Engineer: The target is glutamyl-tRNA amidotransferase from Bacteroidota.

Target sequence: MSLEERINNDIKAAMMAKEKVRLEALRAIKSAILLAKTDGEHKDSLSAEVEMKILQKQYKQRKDAADQYISAGRQELADKELEEAKFIEEYLPKMMSDEELTAELKKIIEQVGAKAPSDMGKVMGVATKALAGKADGKAISEKVKSLLA

Starting minibinder: MITRRQFRRLIEALLAMANALPDERAAEAIYRAAEELADARERGDGRLFRRLFRRYERLVRRFRRARQ

Backbone model:
Amino acid sequence: MSLEERINNDIKAAMMAKEKVRLEALRAIKSAILLAKTDGEHKDSLSAEVEMKILQKQYKQRKDAADQYISAGRQELADKELEEAKFIEEYLPKMMSDEELTAELKKIIEQVGAKAPSDMGKVMGVATKALAGKADGKAISEKVKSLLA
Amino acid sequence: MITRRQFRRLIEALLAMANALPDERAAEAIYRAAEELADARERGDGRLFRRLFRRYERLVRRFRRARQ
């Protein structure tokens, strides 16, 4: 099920359940998806990378707004932003543990026949694609460097 | 005929309209309209896209005039 289909289904559910804060978060995601489509070709669906960036941006905006409200002494407004952020976070992939990341990267290194640090580009090309949204890009690169050393 | 910029502007106007509506069901109808328009463009259904574009352009104009 695509992110867009999942969002549409969850909007219907939130409306039926009268979950106002969840609905607001979901509509923000849907709005961002619709706007992103205005930049693409007629027949192209959004890539998983673009969808991930949309979710991460929506999440960060709420966290930043909450921080600003807290510093201004407006905890009740911050709490609303944090609640929206929690609903958005449900659509972000769970991040891999260090052990899971290491195991997966070892498989990728073996698959591409990487044996030395000079092969890092080959590994990174496969790893960033395979692990998009499951691990931070910095974490991937640091672990690959460690494994090929 | 209908440019990417015109499409983007109409989507933005529909989303702003939905955000301004206090009625949740009315707002949802406008979100669905924006989705319908984008889907027609994505599928390459030019006839439907142009029809929906003109329909929703008129809707936005009426909404804006009603607020003046």
């Amino acid at each position: 099920m695509s992110l867009e289909e999942r969002i549409n289904n969850d909007i219907k559910a939130a409306m039926m359940a009268k979950e106002k804060v969840r609905l607001e978060a979901l509509r923000a995601i849907k709005s961002a998806i619709l706007l992103a489509k205005t930049d693409g070709e007629h027949k192209d669906s959004l890539s998983a990378e673009v969808e991930m960036k949309i979710l991460q941006k929506q999440y960060k905006q709420r966290k930043d707004a909450a921080d600003q409200y807290i510093s201004a002494g407006r905890q009740e407004l911050a709490d609303k932003e944090l609640e929206e952020a929690k609903f958005i976070e449900e659509y972000l992939p769970k991040m891999m543990s260090d052990e899971e990341l290491t195991a997966e990267l070892k498989k990728i290194i073996e698959q591409v026949g990487a044996k030395a640090p000079s092969d890092m580009g080959k590994v990174m090309g496969v790893a960033t694609k395979a692990l998009a949204g499951k691990a931070d890009g910095k974490a991937i690169s640091e672990k690959v460097k460690s494994l090929l050393a | 005929m209908i440019t990417r910029r015109q499409f983007r502007r109409l989507i933005e106007a529909l989303l702003a309209m939905a955000n301004a509506l206090p009625d949740e069901r009315a707002a949802e109808a406008i979100y669905r309209a924006a989705e319908e328009l984008a889907d027609a463009r994505e599928r390459g259904d030019g006839r439907l896209f142009r029809r929906l574009f003109r329909r929703y352009e008129r809707l936005v104009r009426r909404f804006r005039r009603a607020r003046q």

Analyst: Every structure and binding outcome here is predicted from modelled complexes, not measured.

Engineer: Take binder replacements R8E, E28N and A34F. R8 bonds to target L35, T38 and D39, E28 meets target M15 and R27, and A34 grazes target L34. Is this variant a stronger binder?

Analyst: No, it is predicted far weaker, with no reliable pose. Removing salt bridges to target D39 and R27 may hurt, but the replacements aren't tested separately.

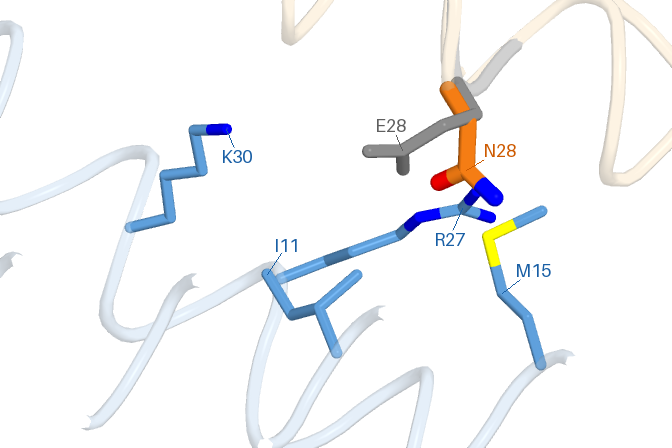
E28N overlaid on the parent's pose near target M15 and R27, with the old side chain gray, the new orange and target residues blue. In every panel, a dashed line is a polar contact in that particular model; the description keeps to bonds found in a majority of the models.

Engineer: Would R4P, F7W and I11L bind better or worse? All three original residues rest on target T38, and R4 also on D39.

Analyst: Far worse, by prediction, and the placement is uncertain. Proline could disturb the first helix, or the reshaped side chains could crowd target T38.

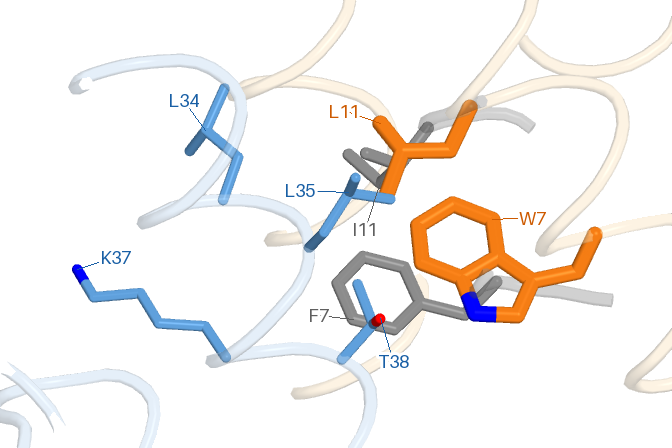
I11L and F7W near target L34, L35 and T38.

Engineer: Binder R41 only brushes target K37, G40 and H42. Is R41Y worth it?

Analyst: Probably not; predicted binding falls sharply and no dependable pose emerges. Such slight contacts don't explain the loss.

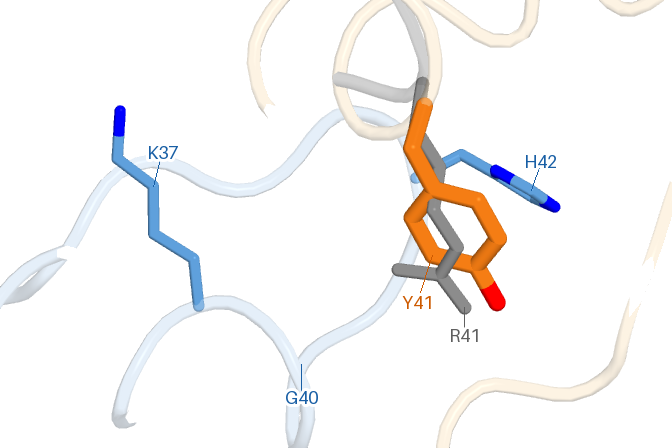
R41Y overlaid on the parent's pose near target K37, G40 and H42.

Engineer: Binder E42 pairs with target K37 and lies against H42. Does E42S retain, exceed or fall short of the parent's binding?

Analyst: It exceeds it in the prediction and becomes the parent. Serine touches target K43 and hydrogen-bonds to its backbone, while binder E35 stops packing on target K30. A short polar group may suit this edge better than a long charged one.

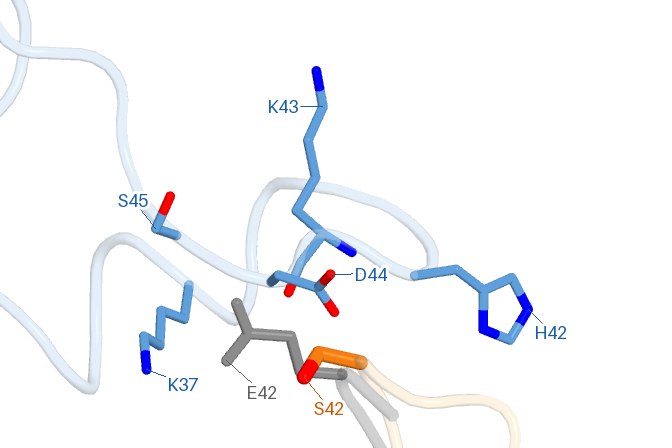
E42S near target K37, H42 and K43.

Engineer: Binder E24 holds target R27 by a salt bridge and a backbone hydrogen bond. Is E24D stronger?

Analyst: Yes, predicted stronger, so it carries forward. Aspartate keeps both interactions and packs against target L23. The shorter acid probably fits more snugly without sacrificing the charge pair.

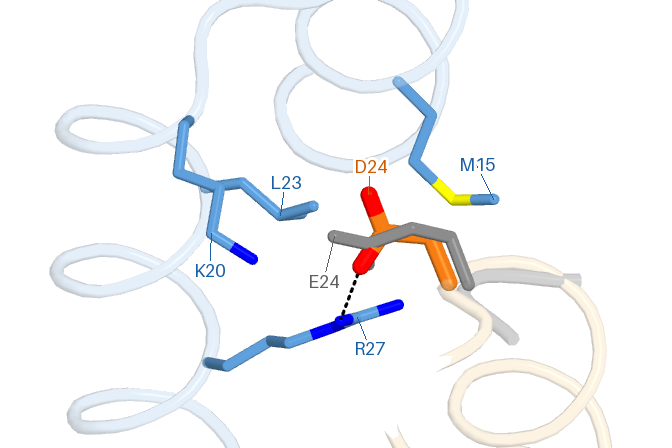
E24D near target L23 and R27.

Engineer: Next are R25L, E35Y and R41T. R25 skims target M15, and R41's backbone bonds to target H42. E35 bonds to target N8 and pairs with K30, close to the like-charged E4. Better or worse?

Analyst: Predicted far worse, without a trustworthy pose. Tyrosine may be too bulky for that polar patch, though replacing R41 alone was also costly.

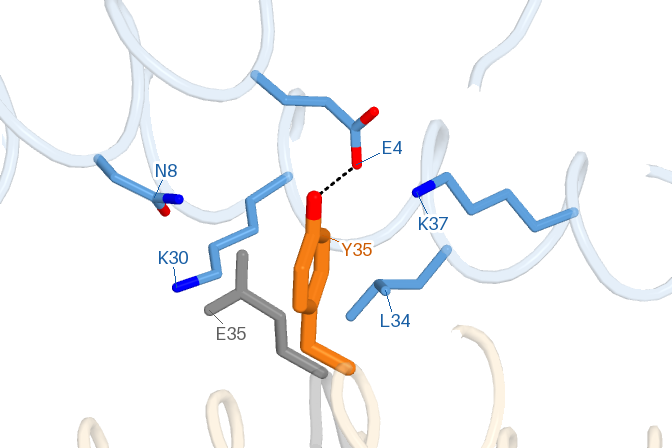
E35Y near target E4, N8 and K30.

Engineer: Are F7Y, A27S and A38I worthwhile? F7 rests on target T38, while A27 and A38 hardly reach target R27 and L34, respectively.

Analyst: Probably, yes. A gain is predicted, and all three join the parent. Y7 stays on target T38, S27 remains marginal, and I38 packs against target L34 and T38. Nearby contacts shift: binder Y31 gains a hydrogen bond to target S31, and E35 loses its bond to target N8. Isoleucine plausibly fills space that alanine left empty, but its contribution isn't isolated.

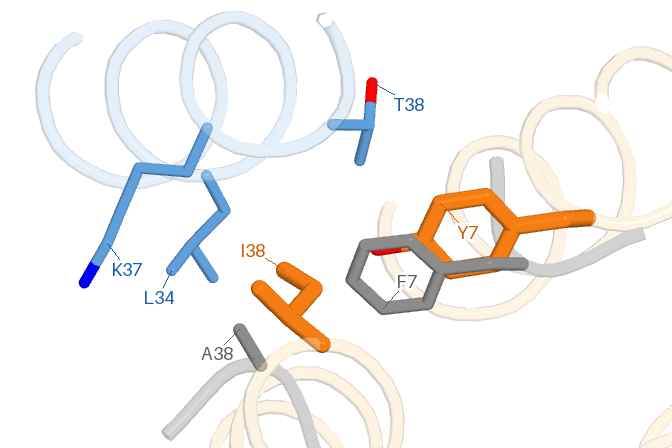
A38I and F7Y near target L34, K37 and T38.

Engineer: Now R8Q, Y31M and E35Q. R8 pairs with target D39, Y31 contacts target R27, K30 and S31, and E35 meets target K30 and L34. Is binding retained?

Analyst: Retained, as modelled, so the parent stays. Q8 hydrogen-bonds to target D39 and the T38 backbone, M31 lies on target K30, and Q35 makes only faint contact. The lost salt bridges seem dispensable here, perhaps offset by new hydrogen bonds and less repulsion from target E4.

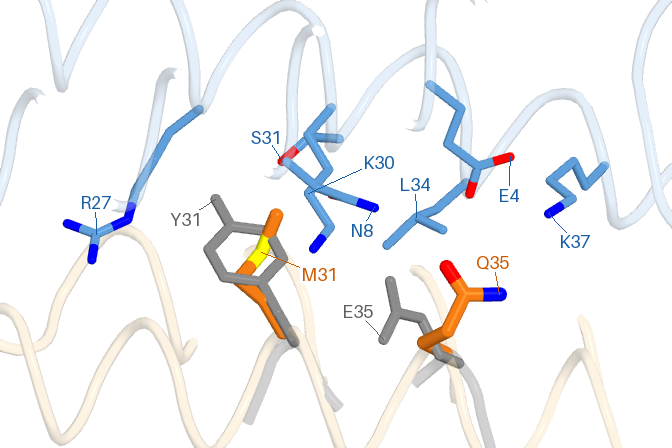
Y31M and E35Q near target E4, R27, K30 and L34.

Engineer: Binder N19 just reaches target R27 and S31. Is N19L stronger?

Analyst: No, predicted equivalent, and it isn't kept. Leucine settles against target R27, but that contact apparently adds little.

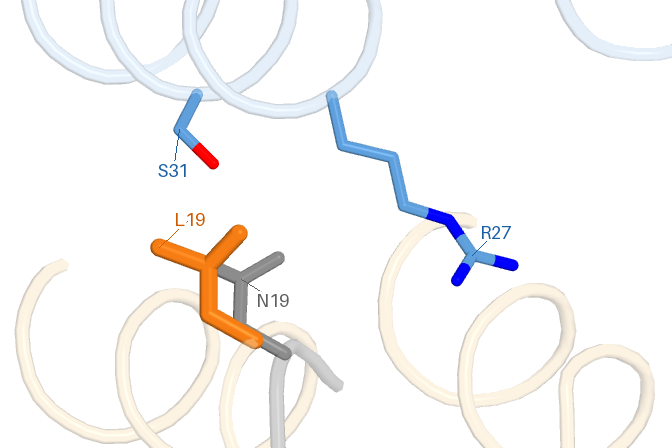
N19L near target R27 and S31.

Engineer: Consider Y7N, Y31D and E35R. Y7 covers target T38, Y31 spans target R27, K30 and S31, and E35 pairs with target K30. Better or worse?

Analyst: Much worse in the prediction, with no settled pose. Stripping away both rings and placing a positive charge beside target K30 could each contribute.

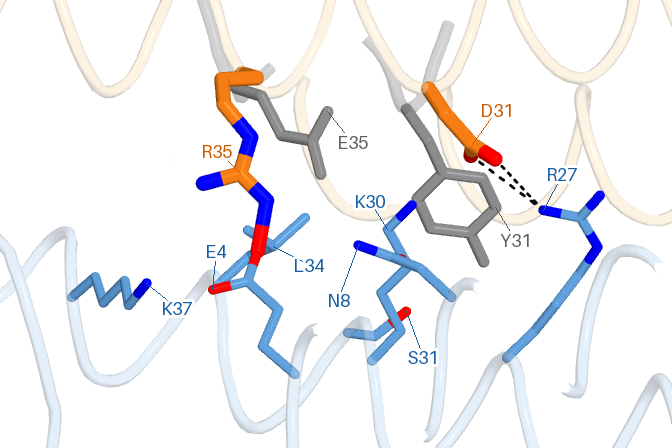
E35R and Y31D near target E4, R27, K30 and L34.

Engineer: Binder R9 has no lasting target contact. Is R9E worth it?

Analyst: Not for binding; no change is expected, and the parent stands. Glutamate makes no steady contact either, which probably explains the tolerance.

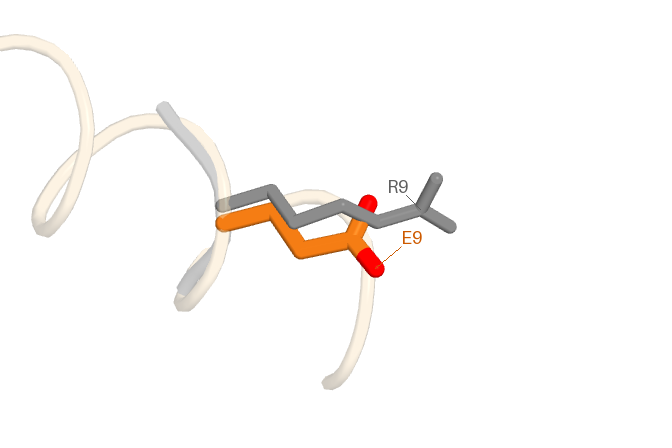
R9E, with no target residue close enough to draw.

Engineer: Try L15P, Y31F and I38L. L15 lies on target S31, L34 and L35, Y31 on target R27, K30 and S31, and I38 on target L34 and T38. Does binding hold?

Analyst: It falls far short, by prediction. P15 touches target A28 and S31, F31 covers target R27, K30 and L34, and L38 keeps only target T38. Binder D24 and E28 each lose a bond to target R27. Proline in mid-helix is a likely culprit, since it breaks backbone hydrogen bonding.

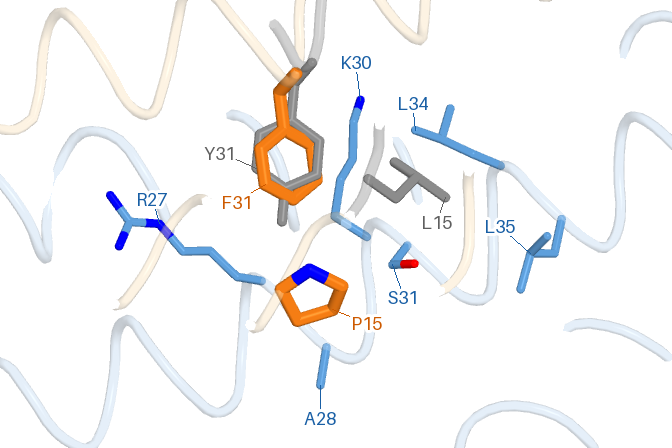
Y31F and L15P near target R27, S31, L34 and L35.

Engineer: Is Y7S, D24L and E28S a stronger combination? Y7 sits on target T38, and both acids touch target M15 and pair with R27.

Analyst: No, predicted weaker. S7 and S28 lose steady contact, while L24 lies against target K12 and M15. Target R27 gains backbone hydrogen bonds from binder A18 and N19, but these probably can't make up for its acidic partners and the missing ring.

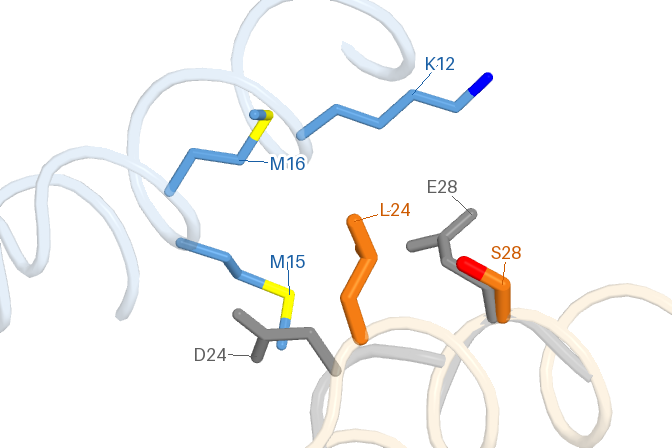
D24L and E28S near target K12, M15 and M16, with the parent overlaid on the new pose.

Engineer: What about R8N, R25K and Y31R? R8 pairs with target D39, R25 grazes target M15, and Y31 contacts target R27, K30 and S31. Better or worse?

Analyst: Far worse is the prediction, and the pose is unresolved. Arginine at binder position 31 would face target R27 and K30, so repulsion is plausible.

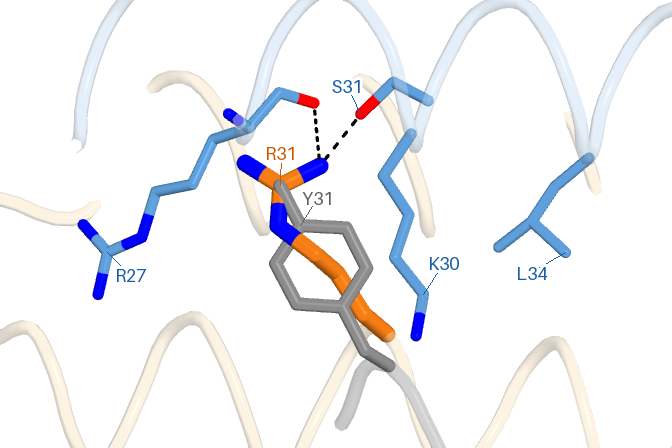
Y31R near target R27, K30, S31 and L34.

Engineer: Are R4N, L15A and Y31F worth making? R4 contacts target D39, L15 lies on target S31, L34 and L35, and Y31 rests on target R27 and K30 while bonding to S31.

Analyst: Probably, yes. Binding is predicted to rise, making this the parent. N4 loses contact, A15 keeps target S31, and F31 covers target R27, K30 and L34. Binder I11 gains target L34 and L35, and I38 trades target T38 for K37, while R8 loses its salt bridge. Alanine, which favors helices, may let the surfaces settle closer. Y31F also appeared in the proline variant, so the combination evidently matters.

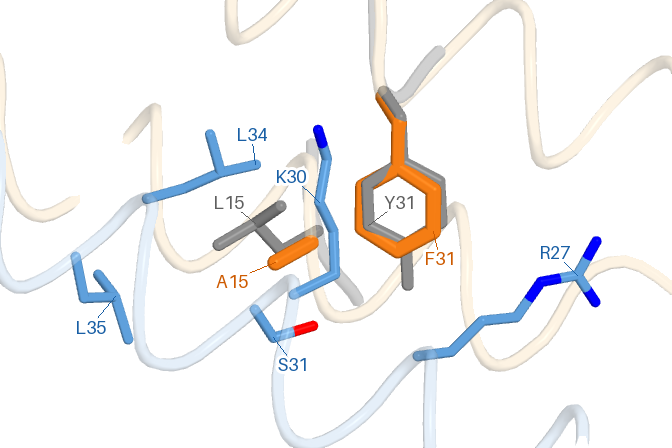
Y31F and L15A near target R27, K30, S31 and L34.

Engineer: Next come R8L, N19L and F31D. R8 leans on target T38, N19 hydrogen-bonds to target S31, and F31 covers target R27, K30 and L34. Does the variant match the parent?

Analyst: It falls far short in the model, with no credible pose. N19L was tolerated earlier, so suspicion falls on the others. Aspartate at binder position 31 probably can't replace the ring's nonpolar surface, despite the positive charges nearby.

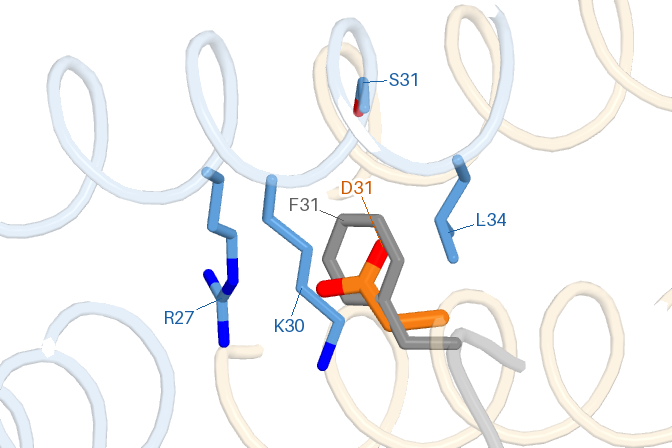
F31D near target R27, K30 and L34.

Engineer: Is I11V, N19L and L59E stronger? I11 touches target L34, L35 and T38, N19 bonds to target S31, and L59 has no steady contact.

Analyst: No, predicted equivalent, so none is kept. V11 gives up target L35, L19 rests on target R27 and S31, and E59 stays clear. Binder I38 regains target T38, possibly compensating for the smaller valine.

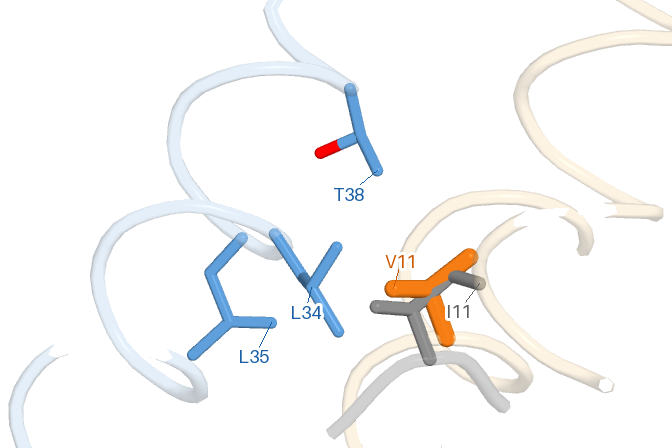
I11V near target L34, L35 and T38.

Engineer: Binder Y56, on the third helix, has no stable target contact. Would Y56F bind better or worse?

Analyst: Neither; predicted binding is about the same, and the parent remains. Phenylalanine also stays off the interface, so the hydroxyl seems unimportant to binding.

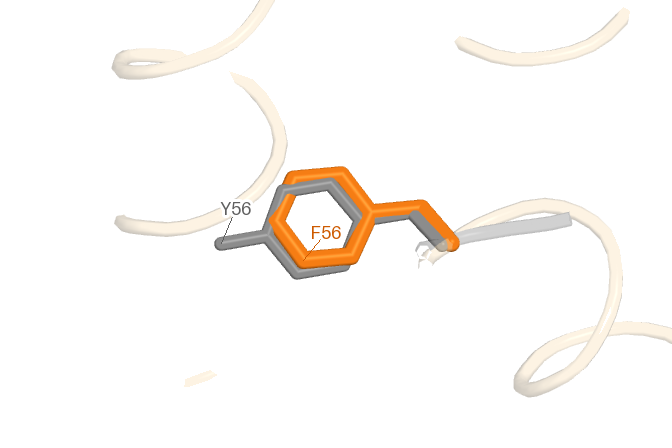
Y56F, with no target residue near enough to show.

Engineer: Which design is best overall?

Analyst: The one carrying R4N, F7Y, L15A, E24D, A27S, Y31F, A38I and E42S. It has a confidently modelled interface and is predicted to bind far better than the start.

Final sequence: MITNRQYRRLIEALAAMANALPDDRASEAIFRAAEELIDARSRGDGRLFRRLFRRYERLVRRFRRARQ

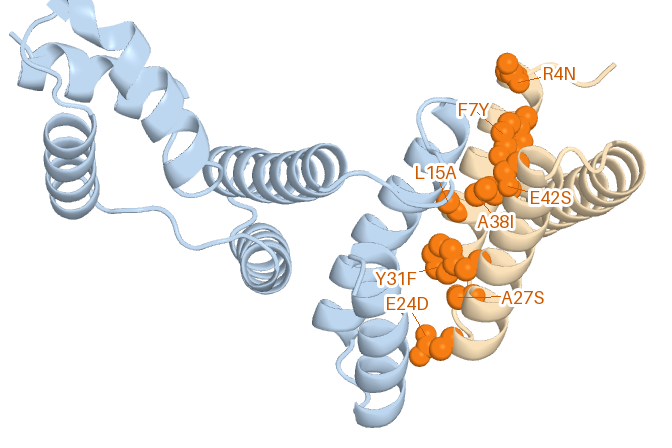
The final complex, with the target pale blue, the binder pale orange and changed side chains as orange spheres.

Engineer: What does this target want from a binder?

Analyst: The predictions favor nonpolar packing around target L34, L35 and T38: an aromatic at binder position 7 and branched side chains at 11 and 38. They favor phenylalanine at 31, across target R27, K30 and L34, together with a small alanine at 15. Acids at binder 24 and 28 suit target R27, with aspartate preferred at 24, and serine beats glutamate at 42. Salt bridges from binder 8 and 35 appear optional, since glutamines are tolerated.

They disfavor replacing binder R41, putting proline in the first helix, placing either charge at 31, and removing both acids beside target R27. Most of these lessons come from combined replacements, so they are firmer for the combinations than for any single residue.